The starting design was an antibody Fv modelled against a DUF2922 family protein from Enterococcus pallens. It sat with CDR-H3 against a target helix, while the light-chain loops covered a neighbouring hydrophobic patch of strand and loop residues. All structures and binding outcomes described here were computed, not measured.

Target sequence: MNRVVKLVSLFRNGAGKSQTWSLNNPDTTKTPSQIKGLLEEMSKLNLFQKDGIRLFDTVVSAKYVETIETPIFEEVPVTR

Starting design: VH: QVQLVQSGAEVKKPGASVKVSCKGSGYTFTDYDMHWVRQAPGQRLEWIGEINPENRVTKYNQKFKGRVTLTVDISASTAYMELSSLRSEDTAVYYCARSTLLGAFLIWGQGTLVTVSS VL: DVVMTQSPLSLPVTPGEPASISCRSSQSFNNPMALASLNWYLQKPGQSPQLLIYGLANRASGVPDRFSGSGSGTDFTLKISRVEAEDVGVYYCMQSYSRSPTFGQGTKVEIK

Structure prediction before any mutation:
């Protein structure tokens, strides 16, 4: 049960530098072309700038990153 | 020019079903999700569900799950919404709408009045 | 479901004056994709809804620049800098980020 999925996206910003962005609990039923198009739509909005440089200028790549935590032990707190 | 044209008004009795069609033109039908939204008299807009015409994956508002079925006929560029077990509360104008990938409903059909009365 | 709450529900305006419509969400919209999924629609009398503002602050094609959108967190605003007679109708905010898109109750703008 301890599985977390993120959509991790790599952009180039308006200055040509790498910009990573991630989304927790993405809709994994979307096709690769839908994900690319969605990220491209987000990059075209005029809301995401820092110091006059667009954060999401060009979509480079995207991937799912799954993290699985398997507990080994968990101690009960001792109050003294 | 992009258009969504819906089927005509329907009058139904309680317990019946209705199937509304929505024909898209002026675009590649499988490139965009189709949404259905209704508006009862004097009420807010209410999302019913969506279908991806390419892979036919559907999502439904839980309020309607079990009573609504969304389908497409890709060769006819037409989406369908079927609502069963009709009640008087289902009297509304039903709209189809094509969304952007971020979920903005840019193109709307003209609406289909469904009246449920005994 | 995310509840969208609009105020006011009725907004009588004089042509040429500004108007402001509030929309409050039951959940905070702080990440870029959530803000990008905040939209406004106008339903003119007897017509289908039409997209007015998408992605929080971006005007749809053909929408005059007197319309602007803004907000963050749970509080979003549509402003009309100078209301014209053609602006009458019901305005709806909508979020499409959650699993089920939801609309506000609507704000009826009338000339008075």

Numbering runs sequentially along each chain, not by an antibody scheme. Binder residues are marked VH or VL, and unmarked residues belong to the target.

VH L101 and VH L102 lay along the helix, each hydrogen-bonding to E41 through its backbone. VL P32 and VL M33 rested on the patch around W21, and VH K59 formed a salt bridge with D27. Each mutant was compared with the parent, meaning the best design up to that point.

The first mutant combined VH L102F with VL G55R/N58E. The leucine had packed against L38, E41 and M42, while both CDR-L2 residues only grazed the loop from L45 to L47. Predicted binding was much weaker, and no reliable pose emerged. A ring may have crowded the helix, or the new charges may have suited the leucine-rich loop poorly.

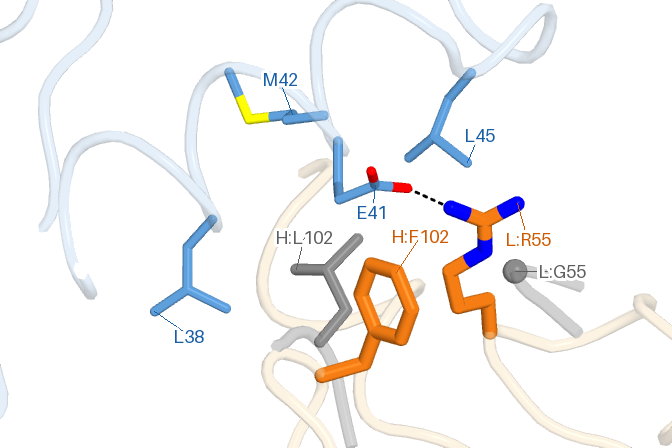
VH L102F and VL G55R near L38, E41, M42 and L45, with old side chains gray, new ones orange and target residues blue. Each close-up shows one of several predicted models, with close polar atoms joined by dashes; the discussion ignores those that don't recur across predictions.

Next came VH T100D with VL G55A/Y97G. The threonine had brushed E41, the glycine had brushed L45 and L47, and the CDR-L3 tyrosine had rested on L23. The predicted effect was negative. The model could not place this mutant confidently, but an acid near E41 and lost cover over L23 were both plausible costs.

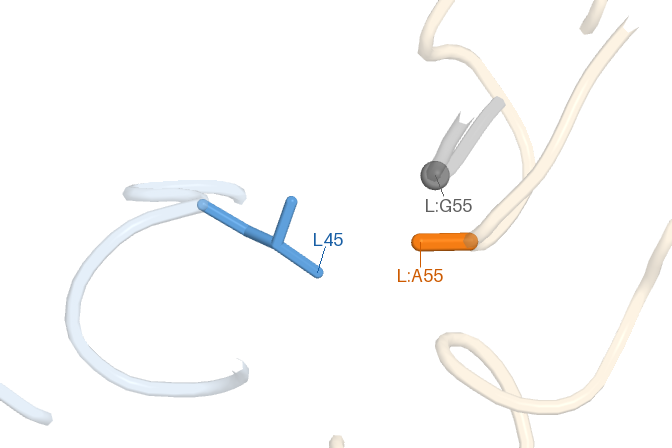
VL G55A beside target L45.

VL Y54I/L56S/Y97I replaced three residues that each met a target leucine: L45, L47 and L23, respectively. It was predicted to weaken binding. The pose was uncertain, though the smaller side chains probably covered less of this nonpolar surface.

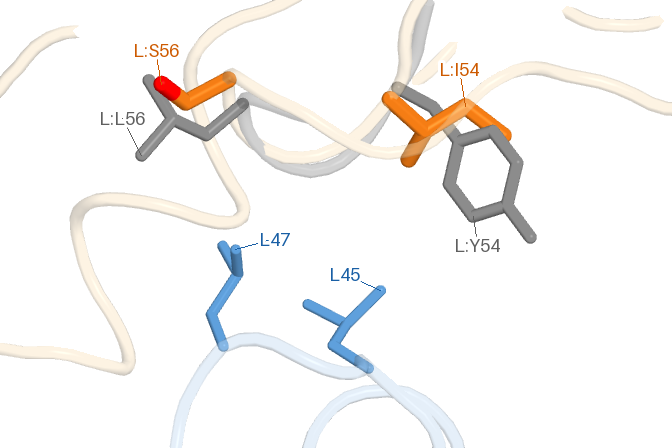
VL Y54I/L56S laid onto the parent's pose, with L45 and L47.

VL Y54F/L56T/N58F altered the framework contact with L45, the CDR-L2 contact with L47 and an asparagine skimming that same loop. The result was a predicted loss, with no dependable pose. Threonine may have covered L47 less well than leucine, but its effect was not isolated.

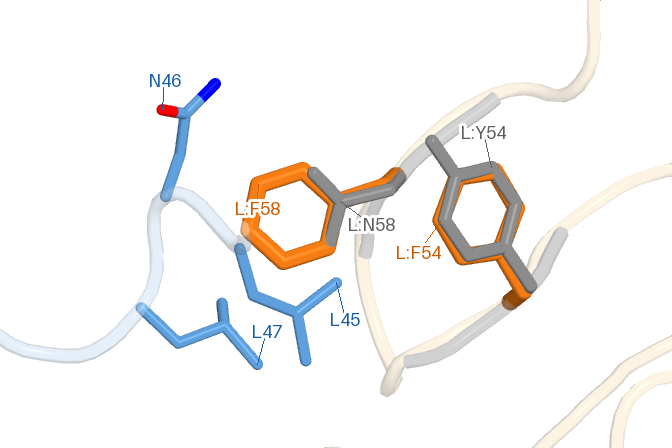
VL Y54F/N58F laid onto the parent's pose, with L45, N46 and L47.

VH L102Y with VL L56Y put tyrosines in place of two leucines, one against L38, E41 and M42, the other against L47. The predicted loss was large, and the binding mode was unresolved. One or both sites may have lacked room for a ring.

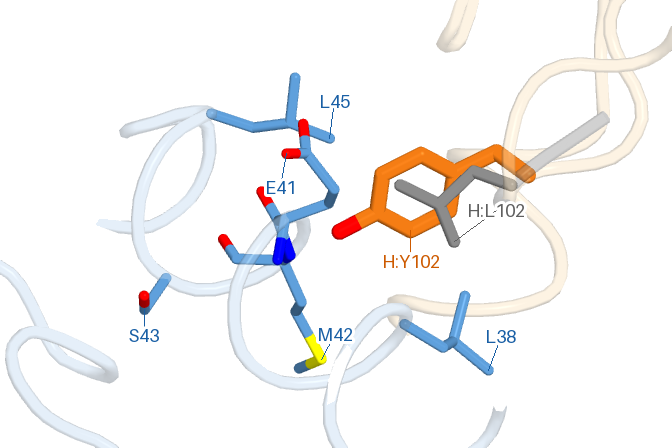
VH L102Y among L38, E41, M42, S43 and L45.

VH L102E with VL Y54R/L56Y changed those two leucines again, along with the tyrosine on L45. Predicted binding was weaker. No trustworthy contacts were available, but bringing charges against nonpolar residues would likely have carried a cost in shedding water.

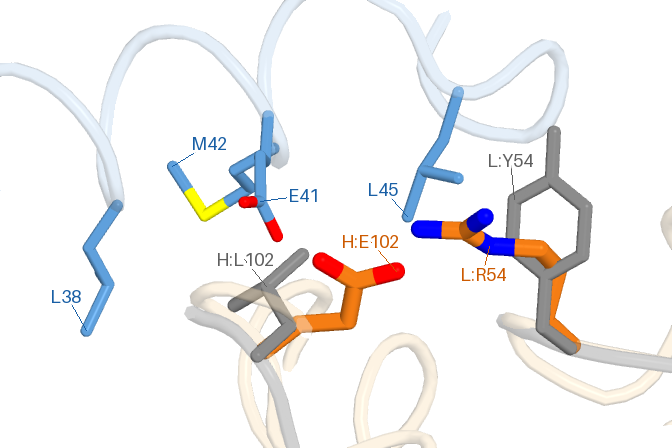
VH L102E and VL Y54R laid onto the parent's pose, with L38, E41, M42 and L45.

Then came VH T100N/L101K with VL N58W. The leucine had lain across G37, L38 and E41, whereas the threonine had only grazed E41 and the asparagine the L45 loop. The predicted effect was positive, and this mutant became the parent. VL W58 packed against L45 and hydrogen-bonded to its backbone, VH K101 touched G37 and E41, and VH N100 had no lasting contact. VH L102 shifted from L38 to L45, VL Y54 left L45, and both backbone bonds to E41 disappeared. The tryptophan's hold, or a positive charge near E41, may have outweighed those losses.

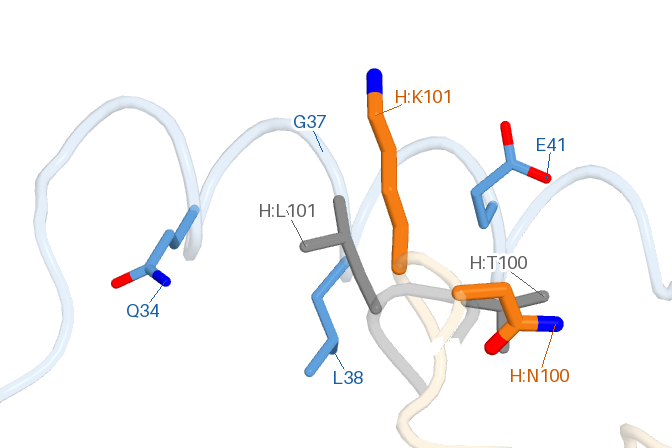
VH T100N/L101K beside Q34, G37, L38 and E41.

On this parent, VH L102V with VL P32V/L56F changed the leucine on E41 and L45, the proline now on M42, F48 and F56, and the leucine on L47. The combination was predicted to weaken binding greatly, and gave no convincing pose. Valine may have been too short in CDR-H3, or losing proline may have loosened CDR-L1.

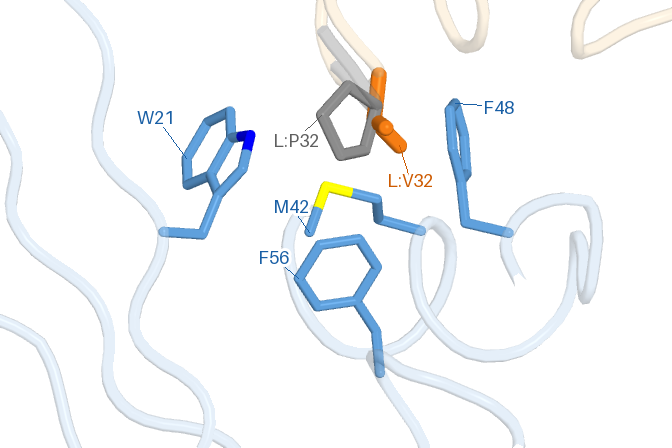
VL P32V with W21, M42, F48 and F56.

VH L102N with VL N30W/W58F replaced the same CDR-H3 leucine, an asparagine without a steady partner, and the tryptophan on L45. The predicted effect was strongly negative. Although the pose was unreliable, a polar amide in the leucine's largely nonpolar site was a reasonable suspect.

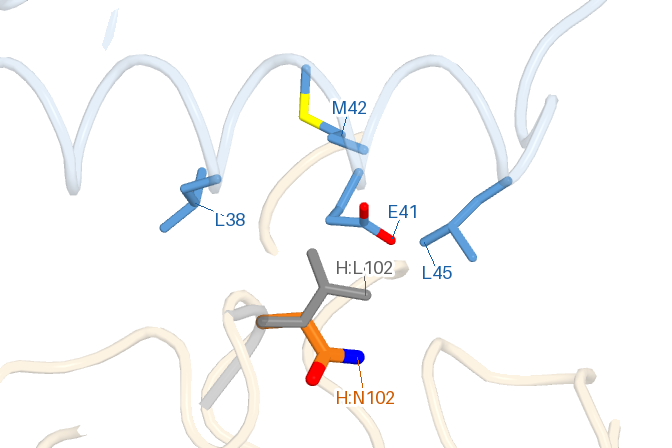
VH L102N laid onto the parent's pose, with L38, E41, M42 and L45.

The next mutant carried VH N100T/K101H and VL N31D. The VH asparagine had made no stable contact, the lysine had touched G37 and E41, and the VL asparagine had just reached F48. Predicted binding was stronger, making this the new parent. VH H101 spanned Q34, G37, L38 and E41, the restored threonine grazed E41, and VL D31 hydrogen-bonded to W21. Both backbone bonds to E41 returned, VH L102 moved back to L38, and VH N52 bonded to Q34. A flat ring may have fitted the space over G37, while aspartate suited the indole NH of W21, but their contributions were not separated.

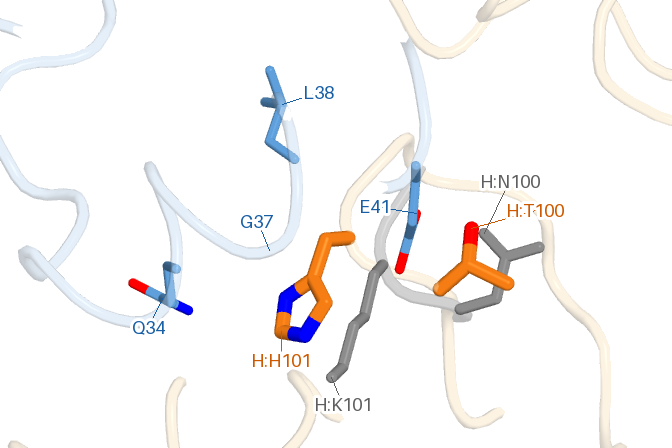
VH N100T/K101H beside Q34, G37, L38 and E41.

VH D33N/T100R/H101Q changed that histidine, the threonine near E41 and a CDR-H1 aspartate that had paired with K30 and bonded to Q34. A large predicted loss followed. The asparagine kept the Q34 bond and the arginine gained a salt bridge to E41, but K30 lost its bridges to VH D33 and VH E50. The glutamine missed Q34, so poorer helix coverage may have contributed, though the contacts did not clearly explain so large a drop.

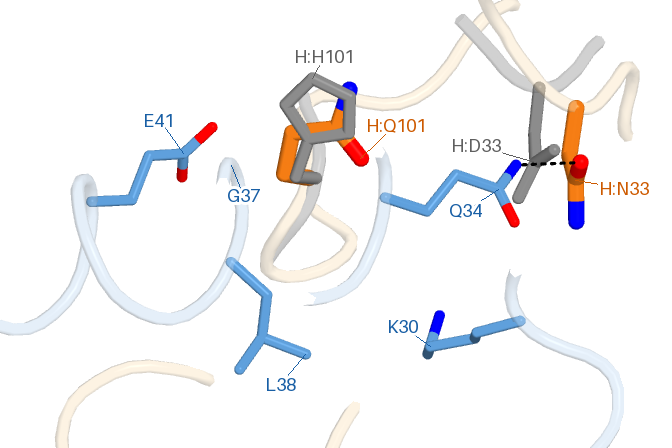
VH D33N/H101Q with K30, Q34, G37, L38 and E41.

VH N52L/H101I with VL D31W exchanged the hydrogen-bond partners of Q34 and W21, and the histidine on the helix, for hydrophobic residues. Predicted binding was far weaker, and the complex could not be placed with confidence. Lost polar pairing or added bulk beside W21 could have been responsible.

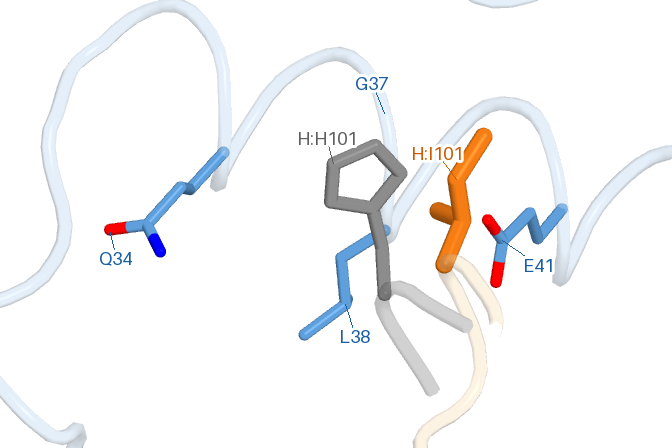
VH H101I laid onto the parent's pose, with Q34, G37, L38 and E41.

In VL N30L/Y54F/G55P, the old asparagine had lacked a steady contact, the tyrosine had again rested on L45, and the glycine had skimmed L45 and L47. The predicted effect was negative. Proline packed against both target leucines, but neither other new residue engaged, and the VL D31 bond to W21 and VL Y97 contact with L23 vanished. The local packing may have come at the price of shifting the light chain.

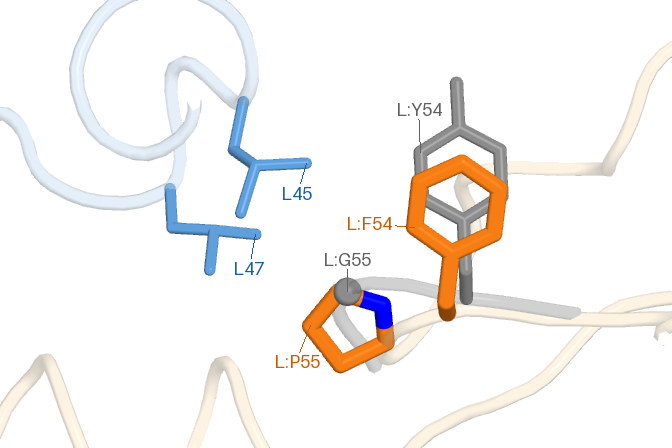
VL Y54F/G55P beside L45 and L47.

VH V57L/H101Y with VL L35I varied the valine on T29, the histidine on the helix and the leucine on F48. This was predicted to weaken binding. Tyrosine and isoleucine kept their predecessors' contacts, while VH L57 only brushed T29. That small difference left the result largely unexplained.

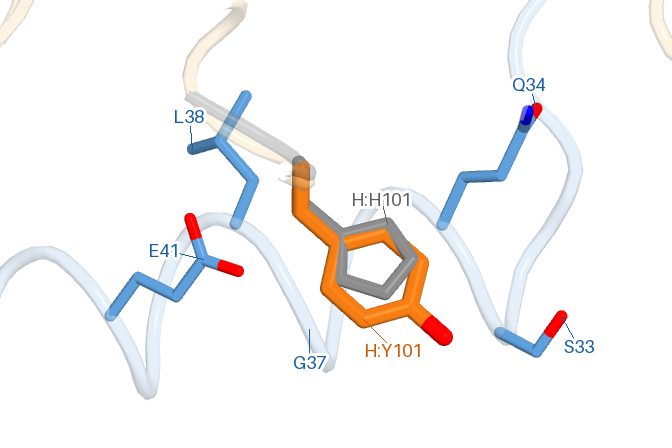
VH H101Y with S33, Q34, G37, L38 and E41.

VH D33F with VL W58F replaced the aspartate that held K30 and Q34, and the tryptophan on L45. It brought a predicted gain and became the parent. VH F33 packed against K30, and VL F58 reached L45, N46 and L47. VH E54 also met T31, and VH L102 regained L45. K30 lost both salt bridges here too, suggesting that they were dispensable and that a ring along the lysine's hydrocarbon stem could serve instead. Either substitution could have driven the gain.

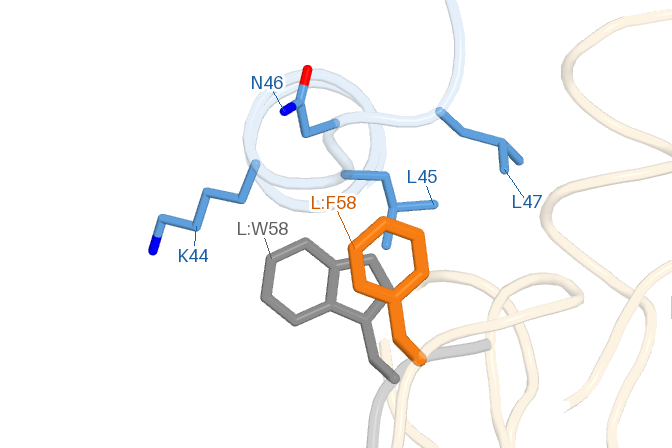
VL W58F beside K44, L45, N46 and L47.

VH H101L with VL M33F changed the histidine on the helix and a methionine nestled among W21, L23, L38 and M42. The predicted loss was large. Leucine kept the histidine's contacts, phenylalanine traded L23 for L39, and VH L102 left L45, although VH E54 gained a bond to Q34. A rigid ring may have fitted the pocket less well than flexible methionine, but losing histidine could also have mattered.

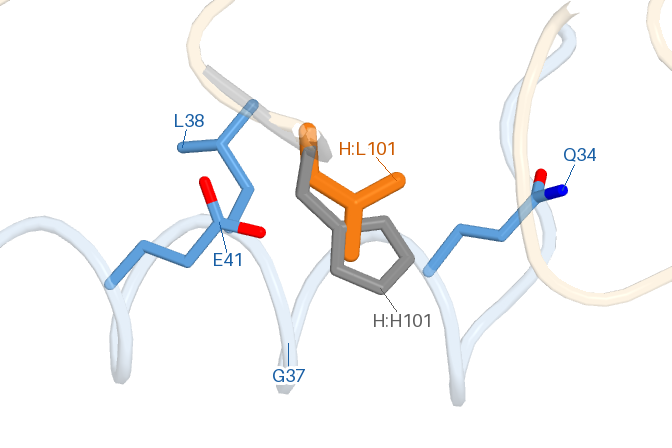
VH H101L against Q34, G37, L38 and E41.

VL P32H/F58G replaced the proline on W21, F48 and F56 and the phenylalanine on the L45 loop. Predicted binding was essentially unchanged, so the parent stayed. Histidine kept the proline's aromatic partners, glycine made no stable contact, and the VL D31 bond to W21 and VL Y97 contact with L23 were lost. Either those interactions mattered little or the histidine compensated.

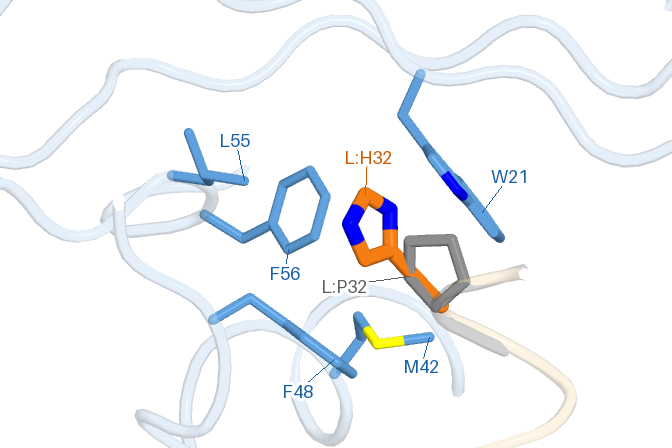
VL P32H among W21, M42, F48, L55 and F56.

The best design overall therefore differed from the start by VH D33F/L101H and VL N31D/N58F. Its predicted binding was much stronger than the starting design's, and its interface was modelled with moderate confidence.

Final design: VH: QVQLVQSGAEVKKPGASVKVSCKGSGYTFTDYFMHWVRQAPGQRLEWIGEINPENRVTKYNQKFKGRVTLTVDISASTAYMELSSLRSEDTAVYYCARSTHLGAFLIWGQGTLVTVSS VL: DVVMTQSPLSLPVTPGEPASISCRSSQSFNDPMALASLNWYLQKPGQSPQLLIYGLAFRASGVPDRFSGSGSGTDFTLKISRVEAEDVGVYYCMQSYSRSPTFGQGTKVEIK

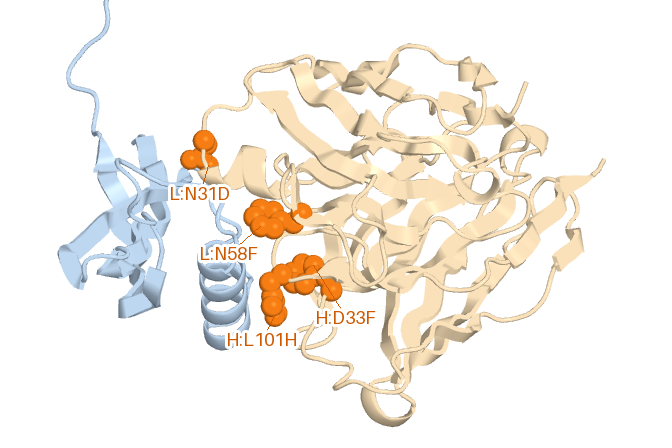
The final complex, with the target pale blue, the binder pale orange and side chains that differ from the start as orange spheres.

Because substitutions always came in groups, the preferences at single positions remained inferences. On the helix, the predictions favored histidine at VH 101 and leucine at VH 102, both with backbone bonds to E41. Every mutant that replaced this leucine, whether with an aromatic, smaller, polar or charged residue, showed a predicted loss. At the edge of the site, the favored design offered phenylalanine at VH 33 to K30 and asparagine at VH 52 to Q34.

Around W21, the predictions favored a small hydrogen-bond acceptor at VL 31, a compact ring at VL 32 and flexible methionine at VL 33, with tyrosine at VL 97 over L23. Along the L45 loop, they favored tyrosine at VL 54 and leucine at VL 56, while an aromatic at VL 58 accompanied gains without proving essential. They argued against charges on that nonpolar loop, rings in place of the closely packed VH L102, VL M33 or VL L56, and trimming the side chains that covered L23 and L47.